# Reading a minibinder's interface with CheD

The binder covers a patch of CheD where loops run between a pair of strands and a short helical stretch, exposing leucines, glycines and a few polar side chains. This target is the probable chemoreceptor glutamine deamidase CheD from Chloroflexota.

Target sequence: MRAEQENVVVGLGEIKITKDPQVVLTCLGLGSCIGLAAYDPVTRVAAMAHIVLPADKGTTGHSQSPAKYANTAIPALLQEMKAHGGTLGRIVVKLAGGARMSLAAGLDSIFKIGEQNVAATTEALKAAGIRVAASDTGGEQGRTMKLYTESGQVTVVTAGTKTNEL

Starting binder, 80 residues: MEEDFTPEELLQQAFNAVFHTPIAAVLFFYDSLGITDPELREKAVSKEADLVKNFFINGKGLDKKLVEEEAKKGVKFFLD

Computed backbone of the complex, before any changes:
Amino acid sequence: MRAEQENVVVGLGEIKITKDPQVVLTCLGLGSCIGLAAYDPVTRVAAMAHIVLPADKGTTGHSQSPAKYANTAIPALLQEMKAHGGTLGRIVVKLAGGARMSLAAGLDSIFKIGEQNVAATTEALKAAGIRVAASDTGGEQGRTMKLYTESGQVTVVTAGTKTNEL
Amino acid sequence: MEEDFTPEELLQQAFNAVFHTPIAAVLFFYDSLGITDPELREKAVSKEADLVKNFFINGKGLDKKLVEEEAKKGVKFFLD
């Protein structure tokens, strides 16, 4: 009998980290936002960021919303993982989100926030020397991303479709 | 296998996925015009938020209390 799993929601601009095998980290309803799942399979340190905007242009998100901006979220998440026993060379990263939502087509047709979020997140990971192992980004549909701390498994549910494993 | 979501749960996830993008876009637009007045920015954010809320409440029948609560959190996040 497996123990009941605890769903822990990672809200806008938040980073959450755990080693508790009963925890499932969840980004609920990703549109243009990026869900970033990070896992060290040796120490079983799990972290998730809910990234909202591509770049901090001189304001710090450090004190309030560490993942509000992609360029500050990745260093902050990696620092937290290292503090909890994670090692950069072992961390596996998977991404979801970055969609263009049809209802949001007005000014977003010009700014393309989802595309900018994917690009900024990818650039920050590359700068940190972290390869993305799998992704489900872009498109026009919302997603919910889960990271299972026990196994490191990442699943993505796309609105109106079945669950996929990354 | 994951359990299927109810129609209301799917609508809530759709609202969460959609709500933030037009707010971010209008703020990027105001940034590009050099509009820094906090009252003007708050008004623009509230107008975009109202449009999305109305679509989900009155157009799709999502529970008003849920939509208002989530929208309030999102607006505060962006104006912070």

Every structure and binding effect here is computed, not measured. Each variant is built on the best design so far, called the reference, and compared with it.

## A24M/F78Y

Binder Ala24 grazes target Leu53 and Ile113, while binder Phe78 rests on target Val52. What happens when both grow?

Prediction: The variant scores below the reference. Met24 packs against all three target residues and Tyr78 stays on Val52, but binder Ala25 loses target Asp108. The pair leaves the cause open.

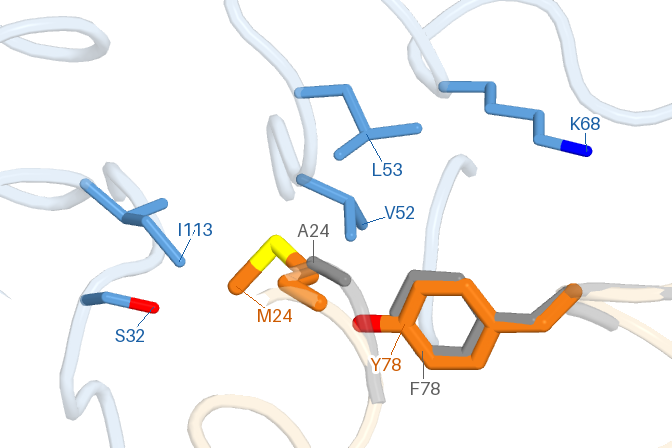
A24M/F78Y near target Val52, Leu53 and Ile113, with old side chains gray, new ones orange and target residues blue. In every panel, a dashed line is a polar contact in that particular model; the description keeps to bonds found in a majority of the models.

## F29E/F77A

Binder Phe29 lies on target Leu107 and Phe111. Binder Phe77 contacts target Leu12, Gly13, Val52 and Lys68, with a backbone hydrogen bond to the last. How does replacing both rings play out?

Prediction: Binding is weaker. The binder cannot be placed reliably, perhaps because two hydrophobic anchors disappear together.

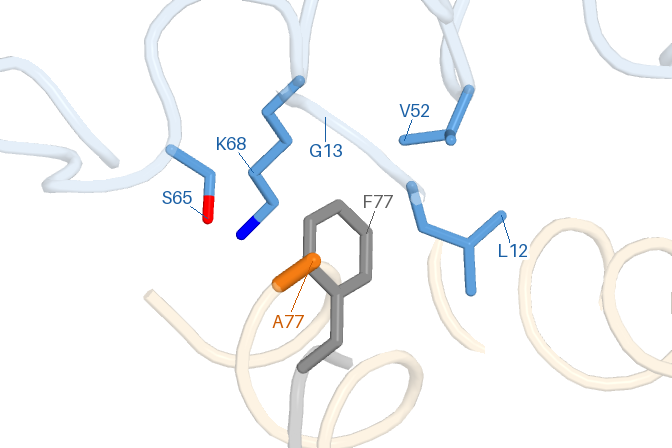
F77A beside target Leu12, Gly13, Val52, Ser65 and Lys68.

## F29I

What does isoleucine do where the binder's Phe29 meets target Leu107 and Phe111?

Prediction: Affinity falls. Ile29 keeps both partners, although neighboring Phe28 loses target Leu53. A branched chain may cover this patch less well than a flat ring.

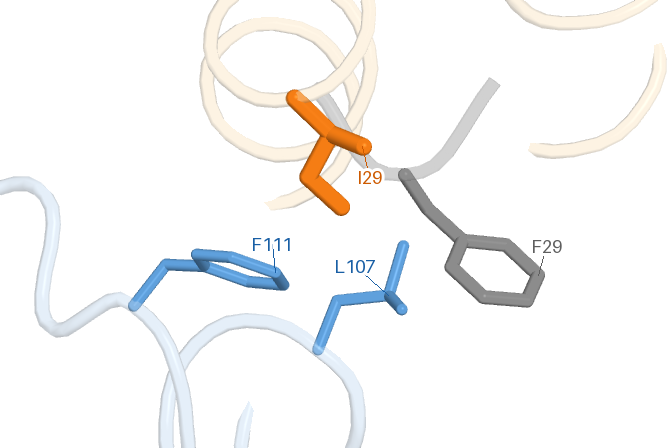
F29I with target Leu107 and Phe111.

## E2W/A17K

Binder Glu2 touches target Thr163, and binder Ala17 sits against target Gly29, their backbones hydrogen-bonded. What follows from longer or bulkier side chains here?

Prediction: The effect is negative. Trp2 finds no lasting partner. Lys17 reaches target Met101 and Gly142, but the backbone bond goes, and binder Phe55 leaves target Leu103. Either substitution could be responsible.

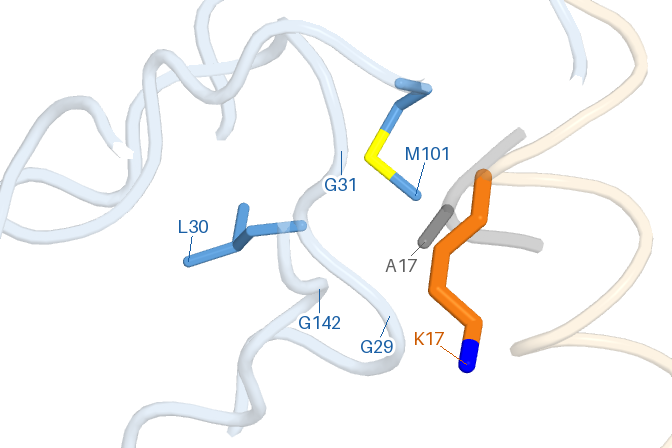
A17K among target Gly29, Leu30, Gly31, Met101 and Gly142.

## A17L/A25Y

Binder Ala17 bonds to target Gly29, and binder Ala25 touches target Leu107 and Asp108. How do large replacements fare?

Prediction: The pair is about neutral, and the reference stays. Leu17 adds target Met101 and Gly142; Tyr25 adds target Ala104, Ile113 and a hydrogen bond to Asp108. These gains may be offset by lost hydrogen bonds from binder positions 13, 17 and 21 to target Thr144, Gly29 and Ser32, respectively.

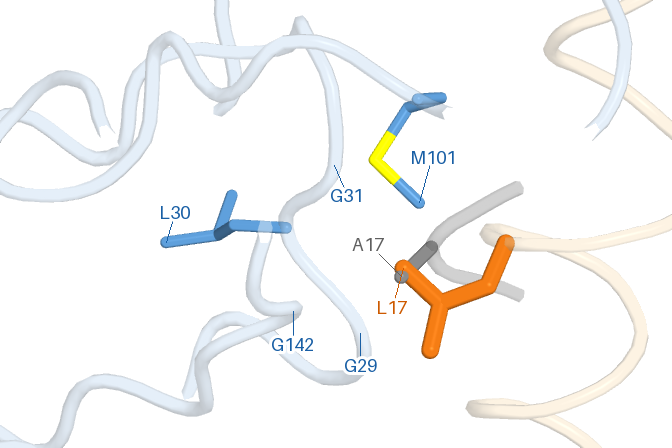
A17L among target Gly29, Leu30, Gly31, Met101 and Gly142.

## F28W/F77D

Binder Phe28 nestles among target Leu53, Pro54, Phe111 and Ile113, and binder Phe77 lies by target Leu12 and Val52. What do a larger ring and an acid bring?

Prediction: Binding is much weaker, and no trustworthy arrangement emerges. Tryptophan might crowd its site, and aspartate suits nonpolar neighbors poorly, but their effects cannot be separated.

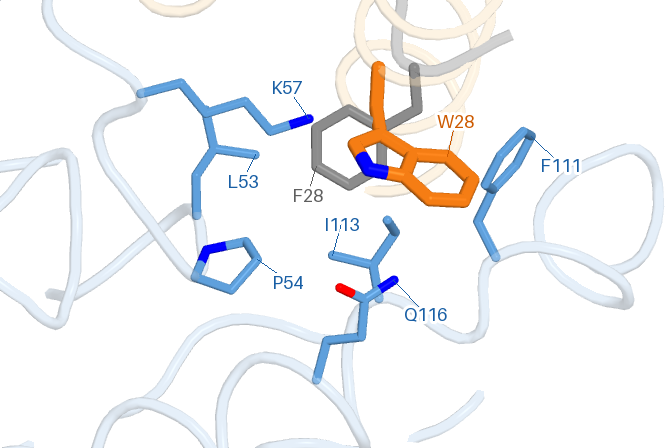
F28W, laid onto the earlier design's pose, near target Leu53, Pro54, Phe111 and Ile113.

## A24M

Binder Ala24 only brushes target Leu53 and Ile113. What does methionine do alone?

Prediction: It is deleterious. Met24 packs on both, but binder Thr21 loses packing with target Ser32 and Ala104, and binder Ala25 with target Asp108. The bulk may displace the helix, which could also help explain A24M/F78Y.

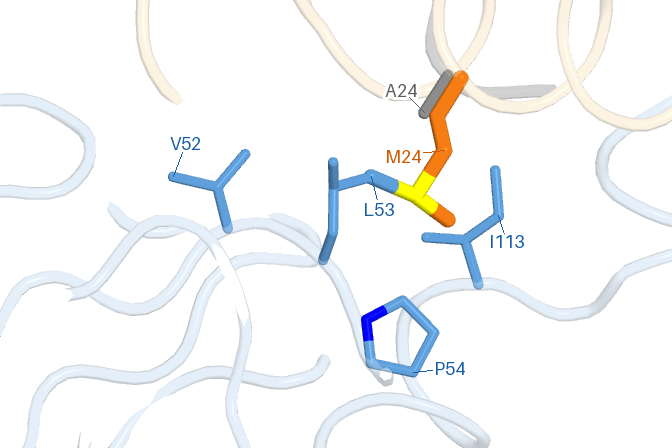
A24M beside target Val52, Leu53, Pro54 and Ile113.

## N16Y

Binder Asn16, in the first helix, touches target Gly29. How does tyrosine compare?

Prediction: Affinity rises sharply, and this variant becomes the reference. Tyr16 spans target Leu28 as well as Gly29. Glycine leaves the loop's backbone exposed, so a flat ring can plausibly lie against it while covering the leucine.

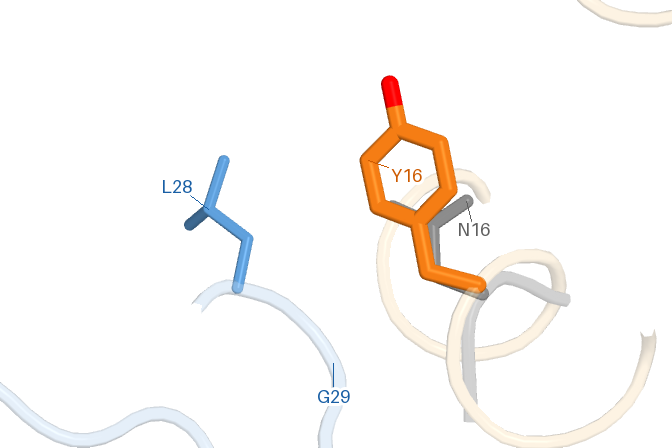
N16Y with target Leu28 and Gly29.

## F5W/F77R

Binder Phe5 touches target Val157, while binder Phe77 contacts target Leu12, Gly13, Val52, Ser65 and Lys68. What is the effect of tryptophan and arginine?

Prediction: The variant scores far below the reference. Trp5 keeps Val157. Arg77 forms a salt bridge with target Glu14 but gives up packing on Gly13, Val52, Ser65 and Lys68. That looks like a poor trade, though Trp5 may contribute.

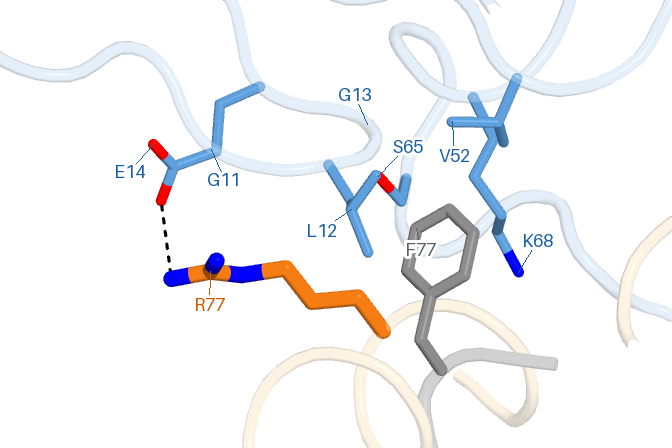
F77R near target Leu12, Gly13, Glu14, Val52 and Lys68.

## Y16N/F29E

Binder Tyr16 covers target Leu28 and Gly29; binder Phe29 covers target Leu107 and Phe111. What if both become smaller and more polar?

Prediction: The effect is strongly negative. Asn16 hardly reaches the loop, and Glu29 has no steady partner. Undoing N16Y probably accounts for much of this, and an acid facing hydrophobic residues may add to it.

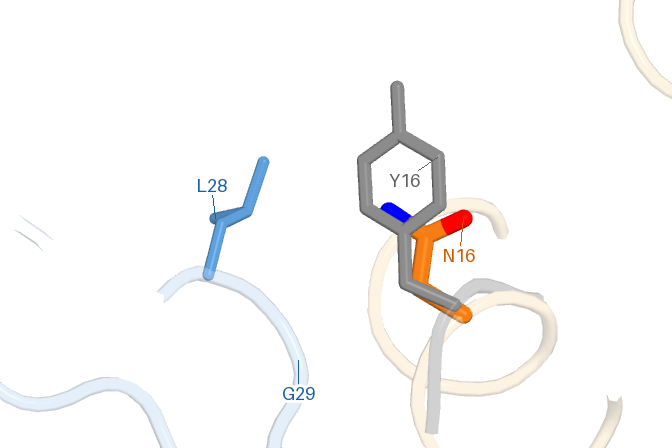
Y16N with target Leu28 and Gly29.

## H20N/F78M

Binder His20 touches target Leu12, and binder Phe78 now meets target Val52 and Leu53. How do asparagine and methionine perform?

Prediction: Binding is stronger, and both substitutions join Tyr16 in the new reference. Asn20 skims target Ser32, Cys33 and Val52, while Met78 keeps Leu53. Binder Thr21 and Ala24 now pack on target Ile113, suggesting that slimmer side chains let the helix settle. Neither substitution can take the credit alone.

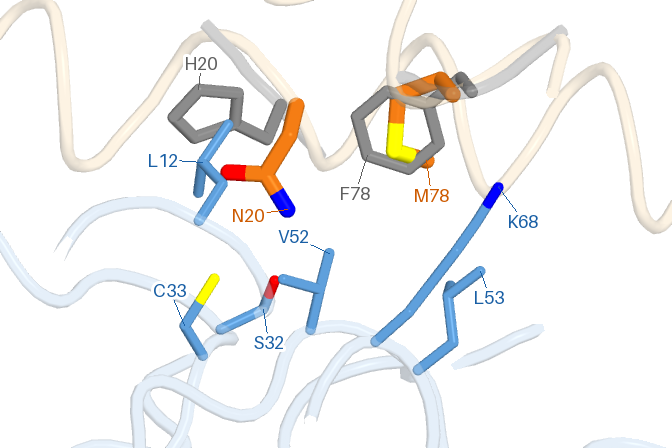
H20N/F78M near target Leu12, Ser32, Cys33, Val52 and Leu53.

## A25G/F29K

Binder Ala25 touches target Leu107 and Asp108, one turn from Phe29 on target Leu107 and Phe111. Where do glycine and lysine leave the design?

Prediction: It scores below the reference. Lys29 retains both partners, but Gly25 makes only faint contact, and binder Val26 loses Leu107. Glycine may loosen the helix, and lysine may be a poor stand-in for a ring.

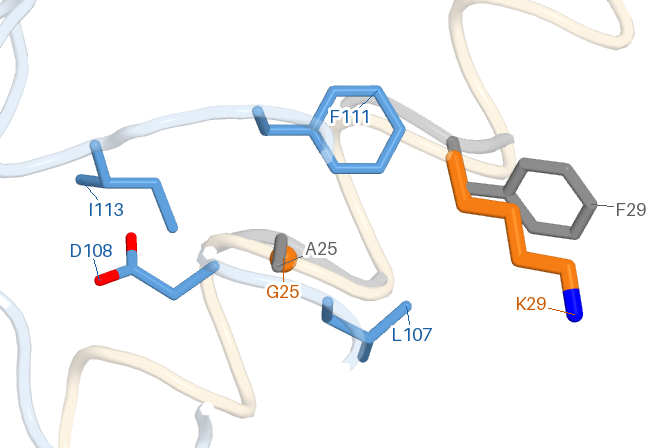
A25G/F29K with target Leu107, Asp108, Phe111 and Ile113.

## D4G/Y16S

Binder Asp4 has no consistent target contact, whereas binder Tyr16 lies across target Leu28 and Gly29. What comes of shrinking both?

Prediction: Affinity falls steeply. Gly4 just grazes target Asn7, and Ser16 keeps only Gly29. Losing the ring is the likelier cause, given the single substitution N16Y.

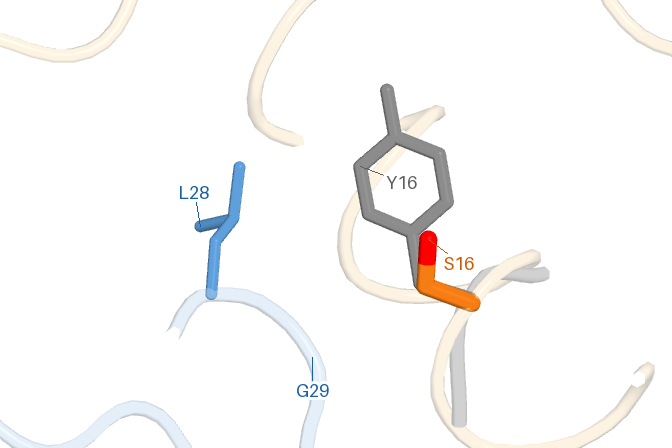
Y16S with target Leu28 and Gly29.

## E8R

Binder Glu8, early in the first helix, has no regular partner on the target. What does reversing its charge do?

Prediction: The substitution is deleterious. Arg8 likewise makes no steady contact, so the contacts do not explain the result.

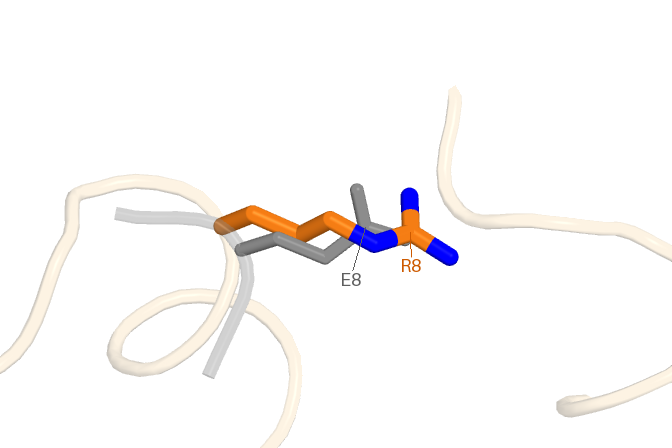
E8R, with no target residue close enough to be drawn.

## F29Y

Binder Phe29 rests against target Leu107 and Phe111. What difference does a hydroxyl make?

Prediction: Affinity is essentially unchanged, so Phe29 stays. Tyr29 keeps both partners, consistent with the ring being what matters. A salt bridge appears between binder Glu3 and target Lys146, without evident net benefit.

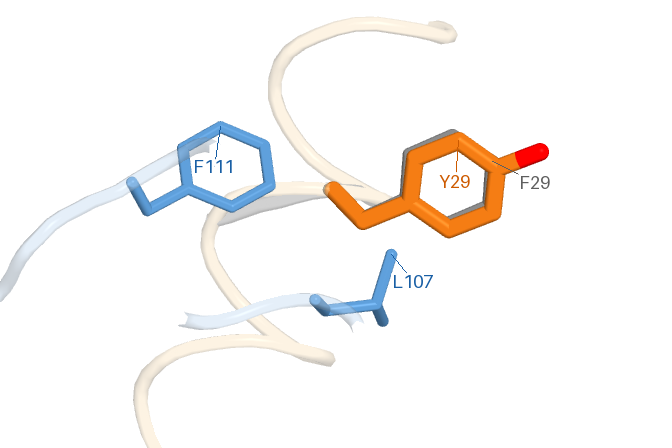
F29Y with target Leu107 and Phe111.

## Y16A/V18M

Binder Tyr16 contacts target Leu28 and Gly29, and binder Val18 contacts target Met101 and Leu103. What happens when one shrinks and the other lengthens?

Prediction: The pair is strongly deleterious. Met18 adds target Ala104, but Ala16 scarcely meets Gly29 and misses Leu28. The missing ring probably dominates, leaving methionine's own effect unknown.

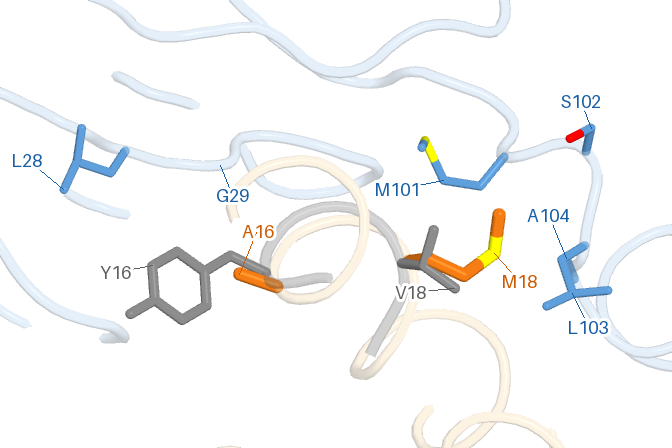
Y16A/V18M near target Leu28, Gly29, Met101, Leu103 and Ala104.

## Q13Y

Binder Gln13 packs against target Leu28 and hydrogen-bonds to target Thr144. How does tyrosine fare here?

Prediction: Binding is far weaker. Tyr13 shifts to target Gly29 and Gly142, bonding to the latter's backbone and abandoning both original partners. Glutamine's length and amide seem to fit this spot better.

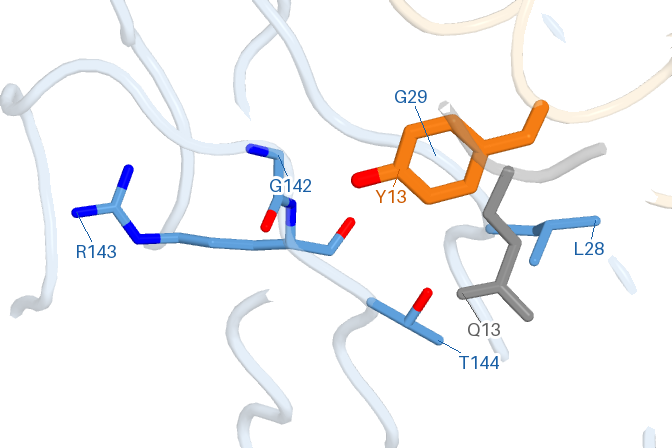
Q13Y near target Leu28, Gly29, Gly142 and Thr144.

## What CheD wants from a binder

The best design carries N16Y/H20N/F78M. Its predicted binding is far stronger than the starting binder's, and its interface is modelled with confidence.

Final binder: MEEDFTPEELLQQAFYAVFNTPIAAVLFFYDSLGITDPELREKAVSKEADLVKNFFINGKGLDKKLVEEEAKKGVKFMLD

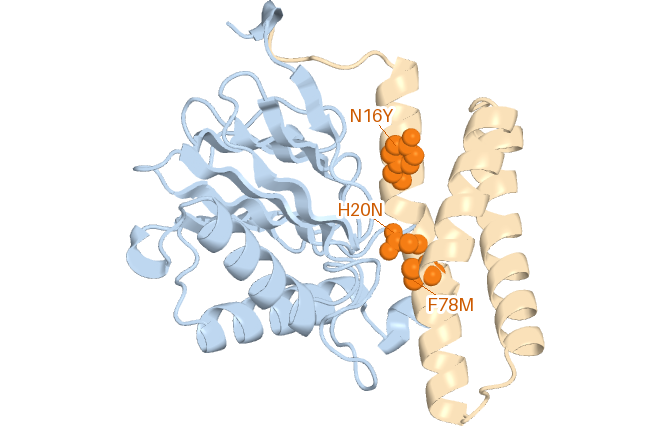
The whole final complex, with the target pale blue, the binder pale orange and side chains that differ from the start as orange spheres.

The predictions favor tyrosine at binder position 16, over target Leu28 and Gly29, and phenylalanine or tyrosine at 29, against target Leu107 and Phe111. They also favor keeping binder Phe28 between target Leu53 and Ile113, and binder Phe77 by target Leu12 and Val52, although these two are changed only in paired substitutions.

Around those rings, the favored binder side chains are modest in size: Gln13 bonding to target Thr144, Ala17 backbone-bonded to target Gly29, Thr21 bonding to target Ser32, Ala24 by target Ile113, and Asn20 together with Met78.

The predictions argue against small residues at binder position 16, tyrosine at 13, methionine at 24, isoleucine at 29, arginine at 8 and, less certainly, charges at 29 or 77. Added contacts appear to be worth little here when they displace existing packing or hydrogen bonds.